# A helical minibinder on an IrrE N-terminal-like domain

A phenylalanine on one strand of the target, an IrrE N-terminal-like domain-containing protein, sat amid methionines, leucines and charged loop residues. A two-helix binder of 66 residues lay across this surface. All structures and binding effects described here came from computational prediction, and none was measured at the bench.

Target: MGIEELDYLKHYKPTETELRMSESLISHGVTKPAHLETEKIQIAYRVLVMEMDFPSASFGRLGIVLKKGITGERYKNDFYHEFAHWLGHSGNQLQMSKQQKLAQEMQAEQMSLYLRIPYHMLNLVDFSSEDCIIEIADIFGVPIELAKRRLKKIEDNVLCHYDKDADLIHANKII

Starting binder: MTADERDRATLKRYARIYFRLRAETGALRDSGDDPEREERVYRAAMAVERKMEPITARLLRRKFAR

Here is the predicted structure of the unmutated complex.
Amino acid sequence: MGIEELDYLKHYKPTETELRMSESLISHGVTKPAHLETEKIQIAYRVLVMEMDFPSASFGRLGIVLKKGITGERYKNDFYHEFAHWLGHSGNQLQMSKQQKLAQEMQAEQMSLYLRIPYHMLNLVDFSSEDCIIEIADIFGVPIELAKRRLKKIEDNVLCHYDKDADLIHANKII
Amino acid sequence: MTADERDRATLKRYARIYFRLRAETGALRDSGDDPEREERVYRAAMAVERKMEPITARLLRRKFAR
């Protein structure tokens, strides 16, 4: 595991979901950004994808349906959203309440972010670069808006834990 | 038409039925007015899902086998 090779992230504490997504990807041989291409993921996880003339959906462990005619960025967004549902196939979708469905959608959005820009590949990013957002988008093949969202979470995480250490140092110096 | 093409066509036909039944199950659950019909529609959706399972397994086997 290459987590200890992330010196610039030494204060970073990945969430449980973040770690679970990276562990899943690693266990399926997804260790480089090129492996995140949708066709590569389908092969790695042995997930069936069908294109149909209705909205994108996941149907349990059987597979993923993507709406016909979706291409490019929209296709990749839909694929990863439904893939997140496929991975998290807990509970019976036929018996879910509206609140359970809403919670599952929120979780799928969070999972998709961590699957597309995963923790175990963050060492590929130069976080000191002024063009860090563009670099993330290029490396991971994601929209600028998703790169911004991921970076915000990373910065908040690092800053939170760094601020804790800095607060301790300031308290000691005042004495 | 290849076996893969036939299986995909069959699976698409079943998938349309399944999602219609899933939507109906949800609507019946939300209303709560007819629990016996909800149970029947739910079981119909499950039966269709079970019919799709071997087709999916066959498609996956062909895709990832030599």

Each mutant was built on the working design, the best binder up to that point, and compared with it. Mutations always refer to the binder.

## The aromatic patch and its flanks

F19Y altered a first-helix phenylalanine that rested against target Phe54, Ala57, Phe59 and Val65. Prediction placed the mutant far above the starting binder, and it became the working design. Tyr19 kept Phe54 and Phe59 but exchanged the other two for Pro55. No hydrogen bond to the target appeared, so the hydroxyl may have helped by steering the ring toward the loop.

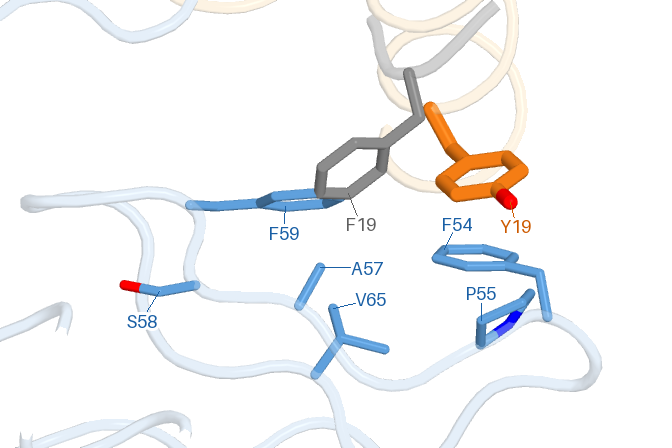
F19Y near target Phe54, Pro55 and Phe59, with the old side chain gray, the new one orange and target residues blue. Each close-up shows one of several predicted models, with close polar atoms joined by dashes; the text follows the consensus of the predictions, so the two can differ.

L11V+R29I changed a leucine on target Met50 and an arginine that touched target Gln95 and hydrogen-bonded to the Leu94 backbone. Under these mutations, predicted affinity hardly moved, and neither was kept. Both replacements preserved the packing, and the lost hydrogen bond seemed dispensable.

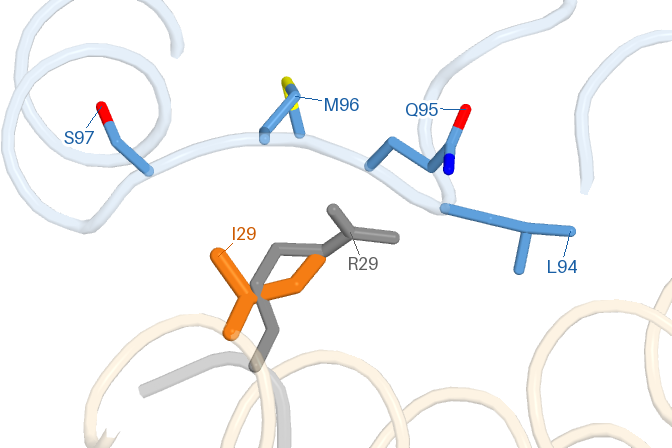
R29I beside target Leu94 and Gln95.

A15Y enlarged an alanine that only grazed target Met50, Met52, Phe54 and Phe59. With tyrosine in place, the binder was expected to bind about as before, and alanine stayed. The ring reached target Met52, Phe54, Phe59 and Val65 and bonded to the Leu62 backbone. However, binder Arg22 lost its hydrogen bonds, perhaps cancelling the gain.

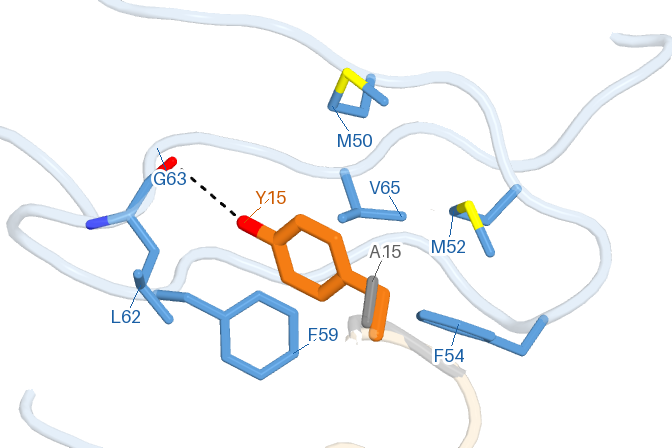
A15Y among target Met52, Phe54, Phe59 and Val65.

A45V replaced a second-helix alanine at the edge of target Leu94. The sequence containing it bound with similar computed tightness and was set aside. Valine made firmer contact with Leu94, apparently too small an addition to matter.

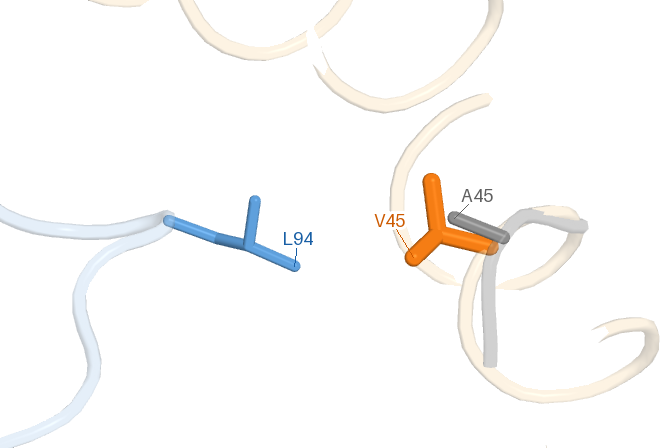
A45V next to target Leu94.

## The ends of the interface

E53A+F64M removed a glutamate that paired with target Arg61 and touched Leu62, and a phenylalanine lying on target Ile43 and Arg46. The model placed this mutant level with the working design, which was retained. Methionine kept both contacts, while alanine gave up the salt bridge, which therefore seemed inessential.

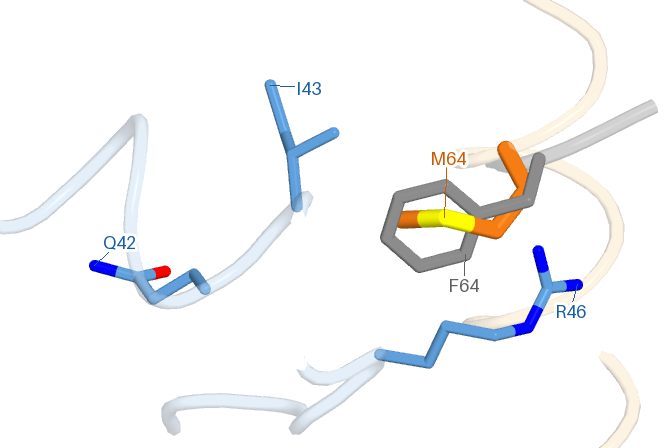
F64M near target Gln42, Ile43 and Arg46.

D30P replaced an aspartate lying against target Lys98. Modelled affinity stayed about where it was, and the mutation was dropped. Proline found no stable partner, suggesting that this peripheral contact contributed little.

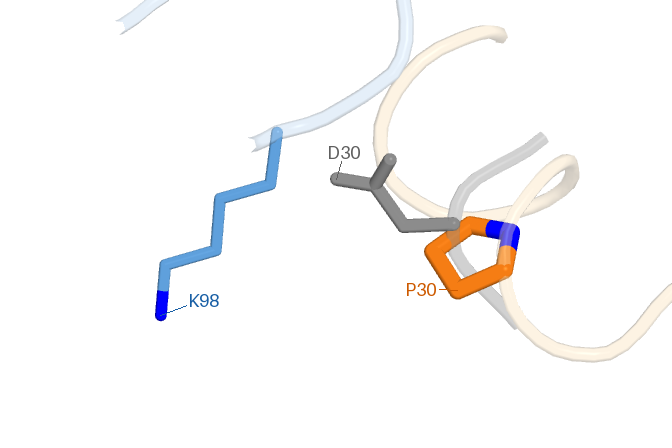
D30P near target Lys98.

Y19F+L60E altered the tyrosine on target Phe54, Pro55 and Phe59, together with a leucine on target Leu48. Once both were introduced, the binder was predicted to bind far more loosely, and they were discarded. Phe19 returned to Ala57 and Val65, and Glu60 abandoned Leu48. The reversion undid an established gain, although a charge in place of nonpolar packing may have added to the loss.

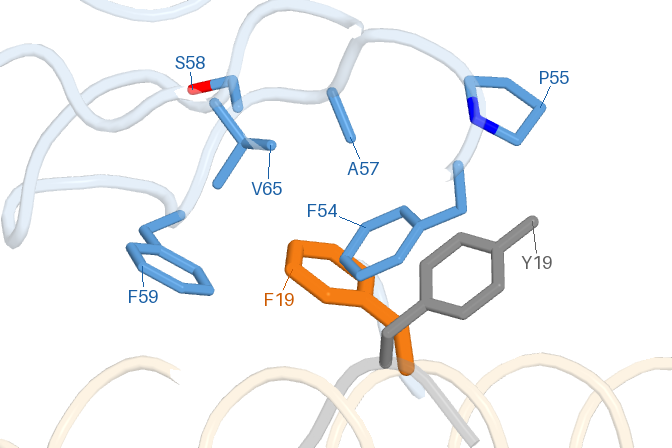
Y19F among target Phe54, Pro55, Ala57, Phe59 and Val65.

## Around target Phe59 and Leu62

A15V+D30E changed the alanine skirting the aromatic patch and the aspartate on target Lys98. This sequence bound more loosely in the model and was not kept. Glu30 made no lasting contact, while Val15 pressed on target Met52, Phe54 and Phe59. Binder Tyr19 lost target Pro55, and Arg22 its bond to the Ser58 backbone. Since tyrosine had been tolerated at position 15, valine's branched shape was a likelier problem than size, though it was not tested alone.

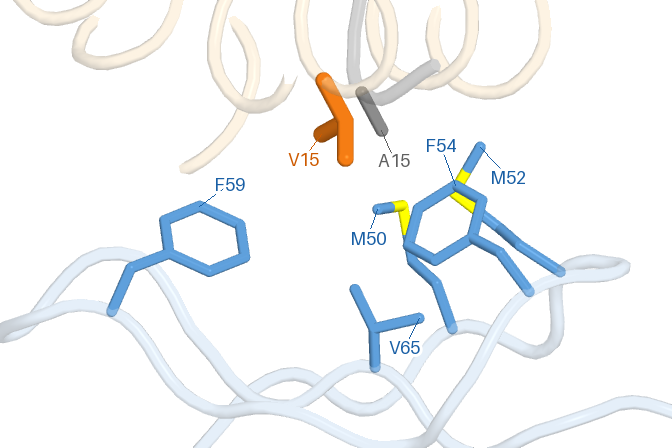
A15V facing target Met52, Phe54 and Phe59.

Y18K+T25S replaced a tyrosine on target Phe59 and Leu62 and a threonine on target Leu94. The calculation put the pair below the working design, which stood. Lys18 reached the same partners, and Ser25 hydrogen-bonded to the Leu94 backbone, but binder Tyr42 lost its bond to target Asn92. A flexible, charged chain probably covered the nonpolar surface less well than a ring.

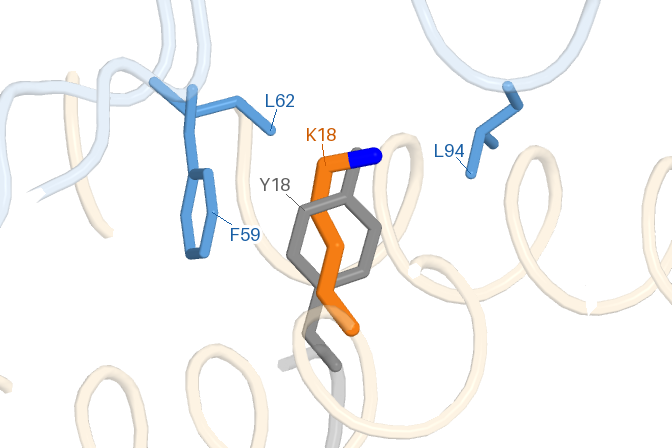
Y18K near target Phe59, Leu62 and Leu94.

Y18N+K63H changed the same tyrosine and a lysine that brushed target Gln42. Under this pair, predicted affinity fell steeply, and it was rejected. Asn18 retained only Phe59, His63 had no steady partner, and binder Arg22 lost its hold on target Ser58, Phe59 and Gln93. Both substitutions of Tyr18 pointed to a need for a large ring, though neither came alone.

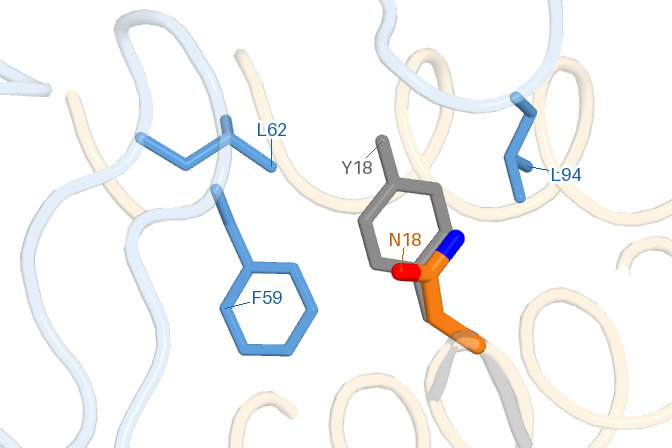
Y18N near target Phe59, Leu62 and Leu94.

E49L+F64M replaced a glutamate that paired with target Arg61 and touched Leu62, plus the phenylalanine on target Ile43 and Arg46. With both present, binding was expected to be much looser, and neither was carried forward. Leu49 kept Leu62 without the salt bridge, and Met64 held only Arg46. The earlier tolerance of F64M cast suspicion on the loss of Glu49, without proving it responsible.

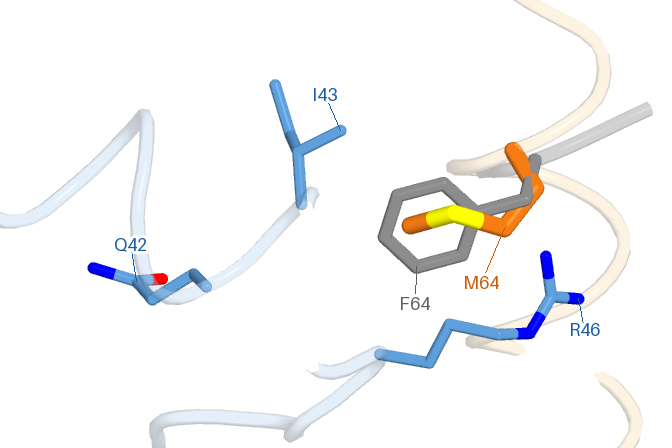
F64M near target Gln42, Ile43 and Arg46.

## The Met52, Gln42 and Leu94 regions of the target

K12H+K63R changed lysines resting on target Met52 and grazing target Gln42. The sequence bound with essentially unchanged predicted tightness, so both lysines remained. His12 kept Met52 and Arg63 hydrogen-bonded to Gln42, but binder Thr56 lost its bond to the target Leu62 backbone, possibly an even trade.

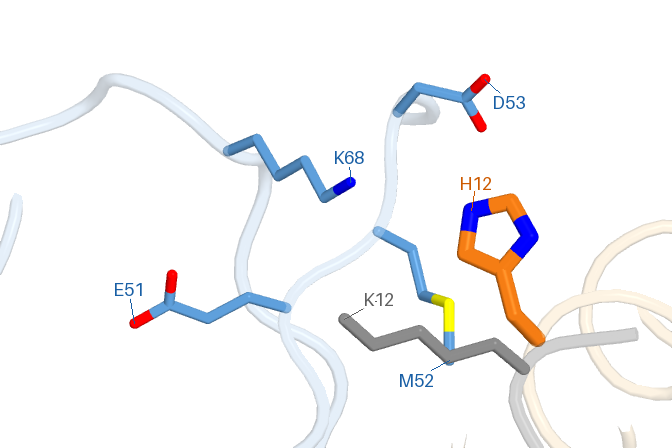
K12H near target Met52 and Lys68.

T25V+F64Y altered the threonine on target Leu94 and the phenylalanine on target Ile43 and Arg46. Prediction placed the pair above the working design, and both were carried forward. Val25 made only faint contact with Leu94. Tyr64 preserved the ring's packing and added a hydrogen bond to the target Gln42 backbone, a plausible source of the gain, although the mutations were never separated.

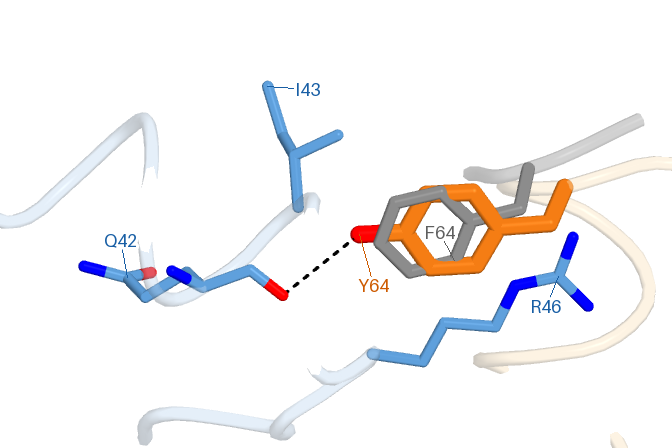
F64Y beside target Gln42, Ile43 and Arg46.

R16K+Y19H changed an arginine that touched target Met52 and paired with Asp53, and the tyrosine on the aromatic patch. Computed affinity barely shifted, and the pair was left behind. Lys16 largely withdrew, and His19 touched only target Phe54. The thinner contacts did not explain this tolerance, though histidine shares tyrosine's combination of a ring and a polar group.

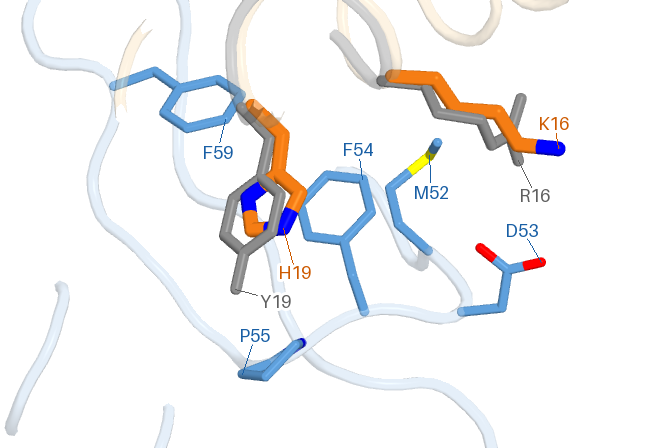
Y19H and R16K near target Met52, Asp53, Phe54, Pro55 and Phe59.

R29T+M46R replaced an arginine on target Gln95 and a methionine on target Leu94. With these installed, the binder was predicted to bind more tightly and became the working design. Both replacements kept their partners. Binder Glu38 gained a hydrogen bond to target Gln95, while Val25 settled against Leu94 and Asp30 against Lys98. The benefit may have come from a better overall fit along this loop, with neither mutation individually credited.

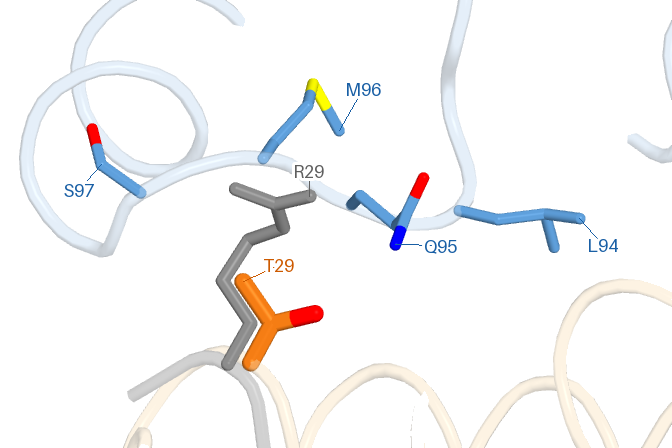
R29T beside target Leu94 and Gln95.

Y19F+V25L changed the tyrosine on target Phe54, Pro55 and Phe59 and the valine on target Leu94. This sequence bound far more loosely in the model and was discarded. Leu25 extended to target Gln95, and Phe19 spread onto Ala57, Ser58 and Val65 while leaving Pro55. Binder Tyr18 and Glu49 lost target Leu62. The result again implicated phenylalanine at position 19, although Leu25 may have contributed.

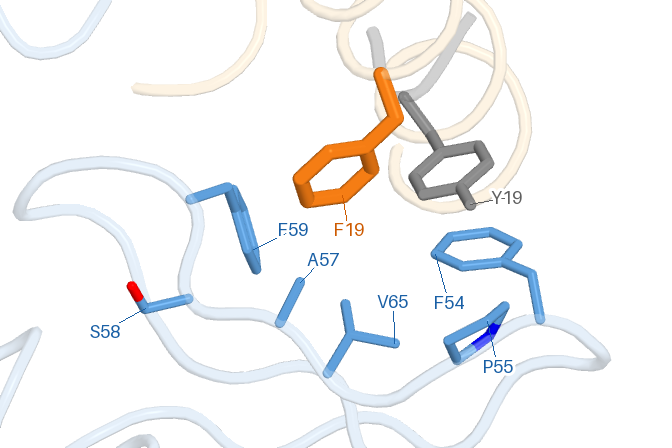
Y19F among target Phe54, Pro55, Ala57, Phe59 and Val65.

## What the site asks of a binder

The best design carried F19Y+T25V+R29T+M46R+F64Y. Its interface was modelled with confidence, and its predicted binding far exceeded that of the starting binder.

Final binder: MTADERDRATLKRYARIYYRLRAEVGALTDSGDDPEREERVYRAARAVERKMEPITARLLRRKYAR

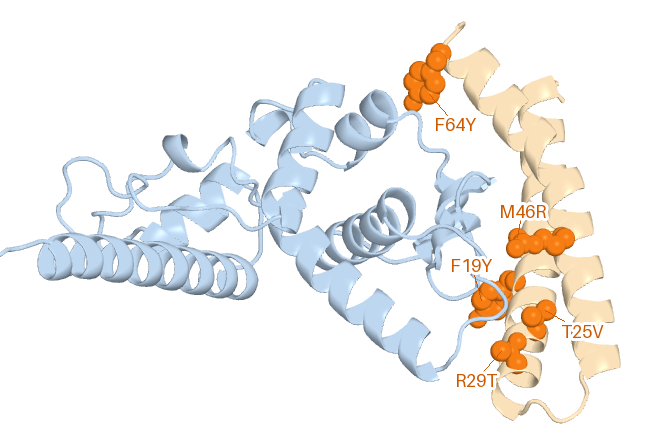
The final complex, with the target pale blue, the binder pale orange and side chains differing from the start as orange spheres.

The predictions favored a ring with a polar group at binder position 19, facing target Phe54 and Phe59. Tyrosine gave the only gain traceable to a single mutation, and histidine was tolerated. With less certainty, they favored Tyr18 over target Phe59 and Leu62, Glu49 near Arg61, and Leu60 on Leu48. Binder Arg22 held the target Ser58 backbone in the final model, and Tyr64 combined packing with a bond to the Gln42 backbone. Val25, Thr29 and Arg46 on the binder suited the target's Leu94 and Gln95 loop, each as part of a pair.

The models argued against phenylalanine at 19 and, from paired mutations only, against lysine or asparagine at 18, valine at 15, leucine at 49 and glutamate at 60. Extra bulk at 15 or 45 brought no predicted benefit, so added contact alone was a poor guide.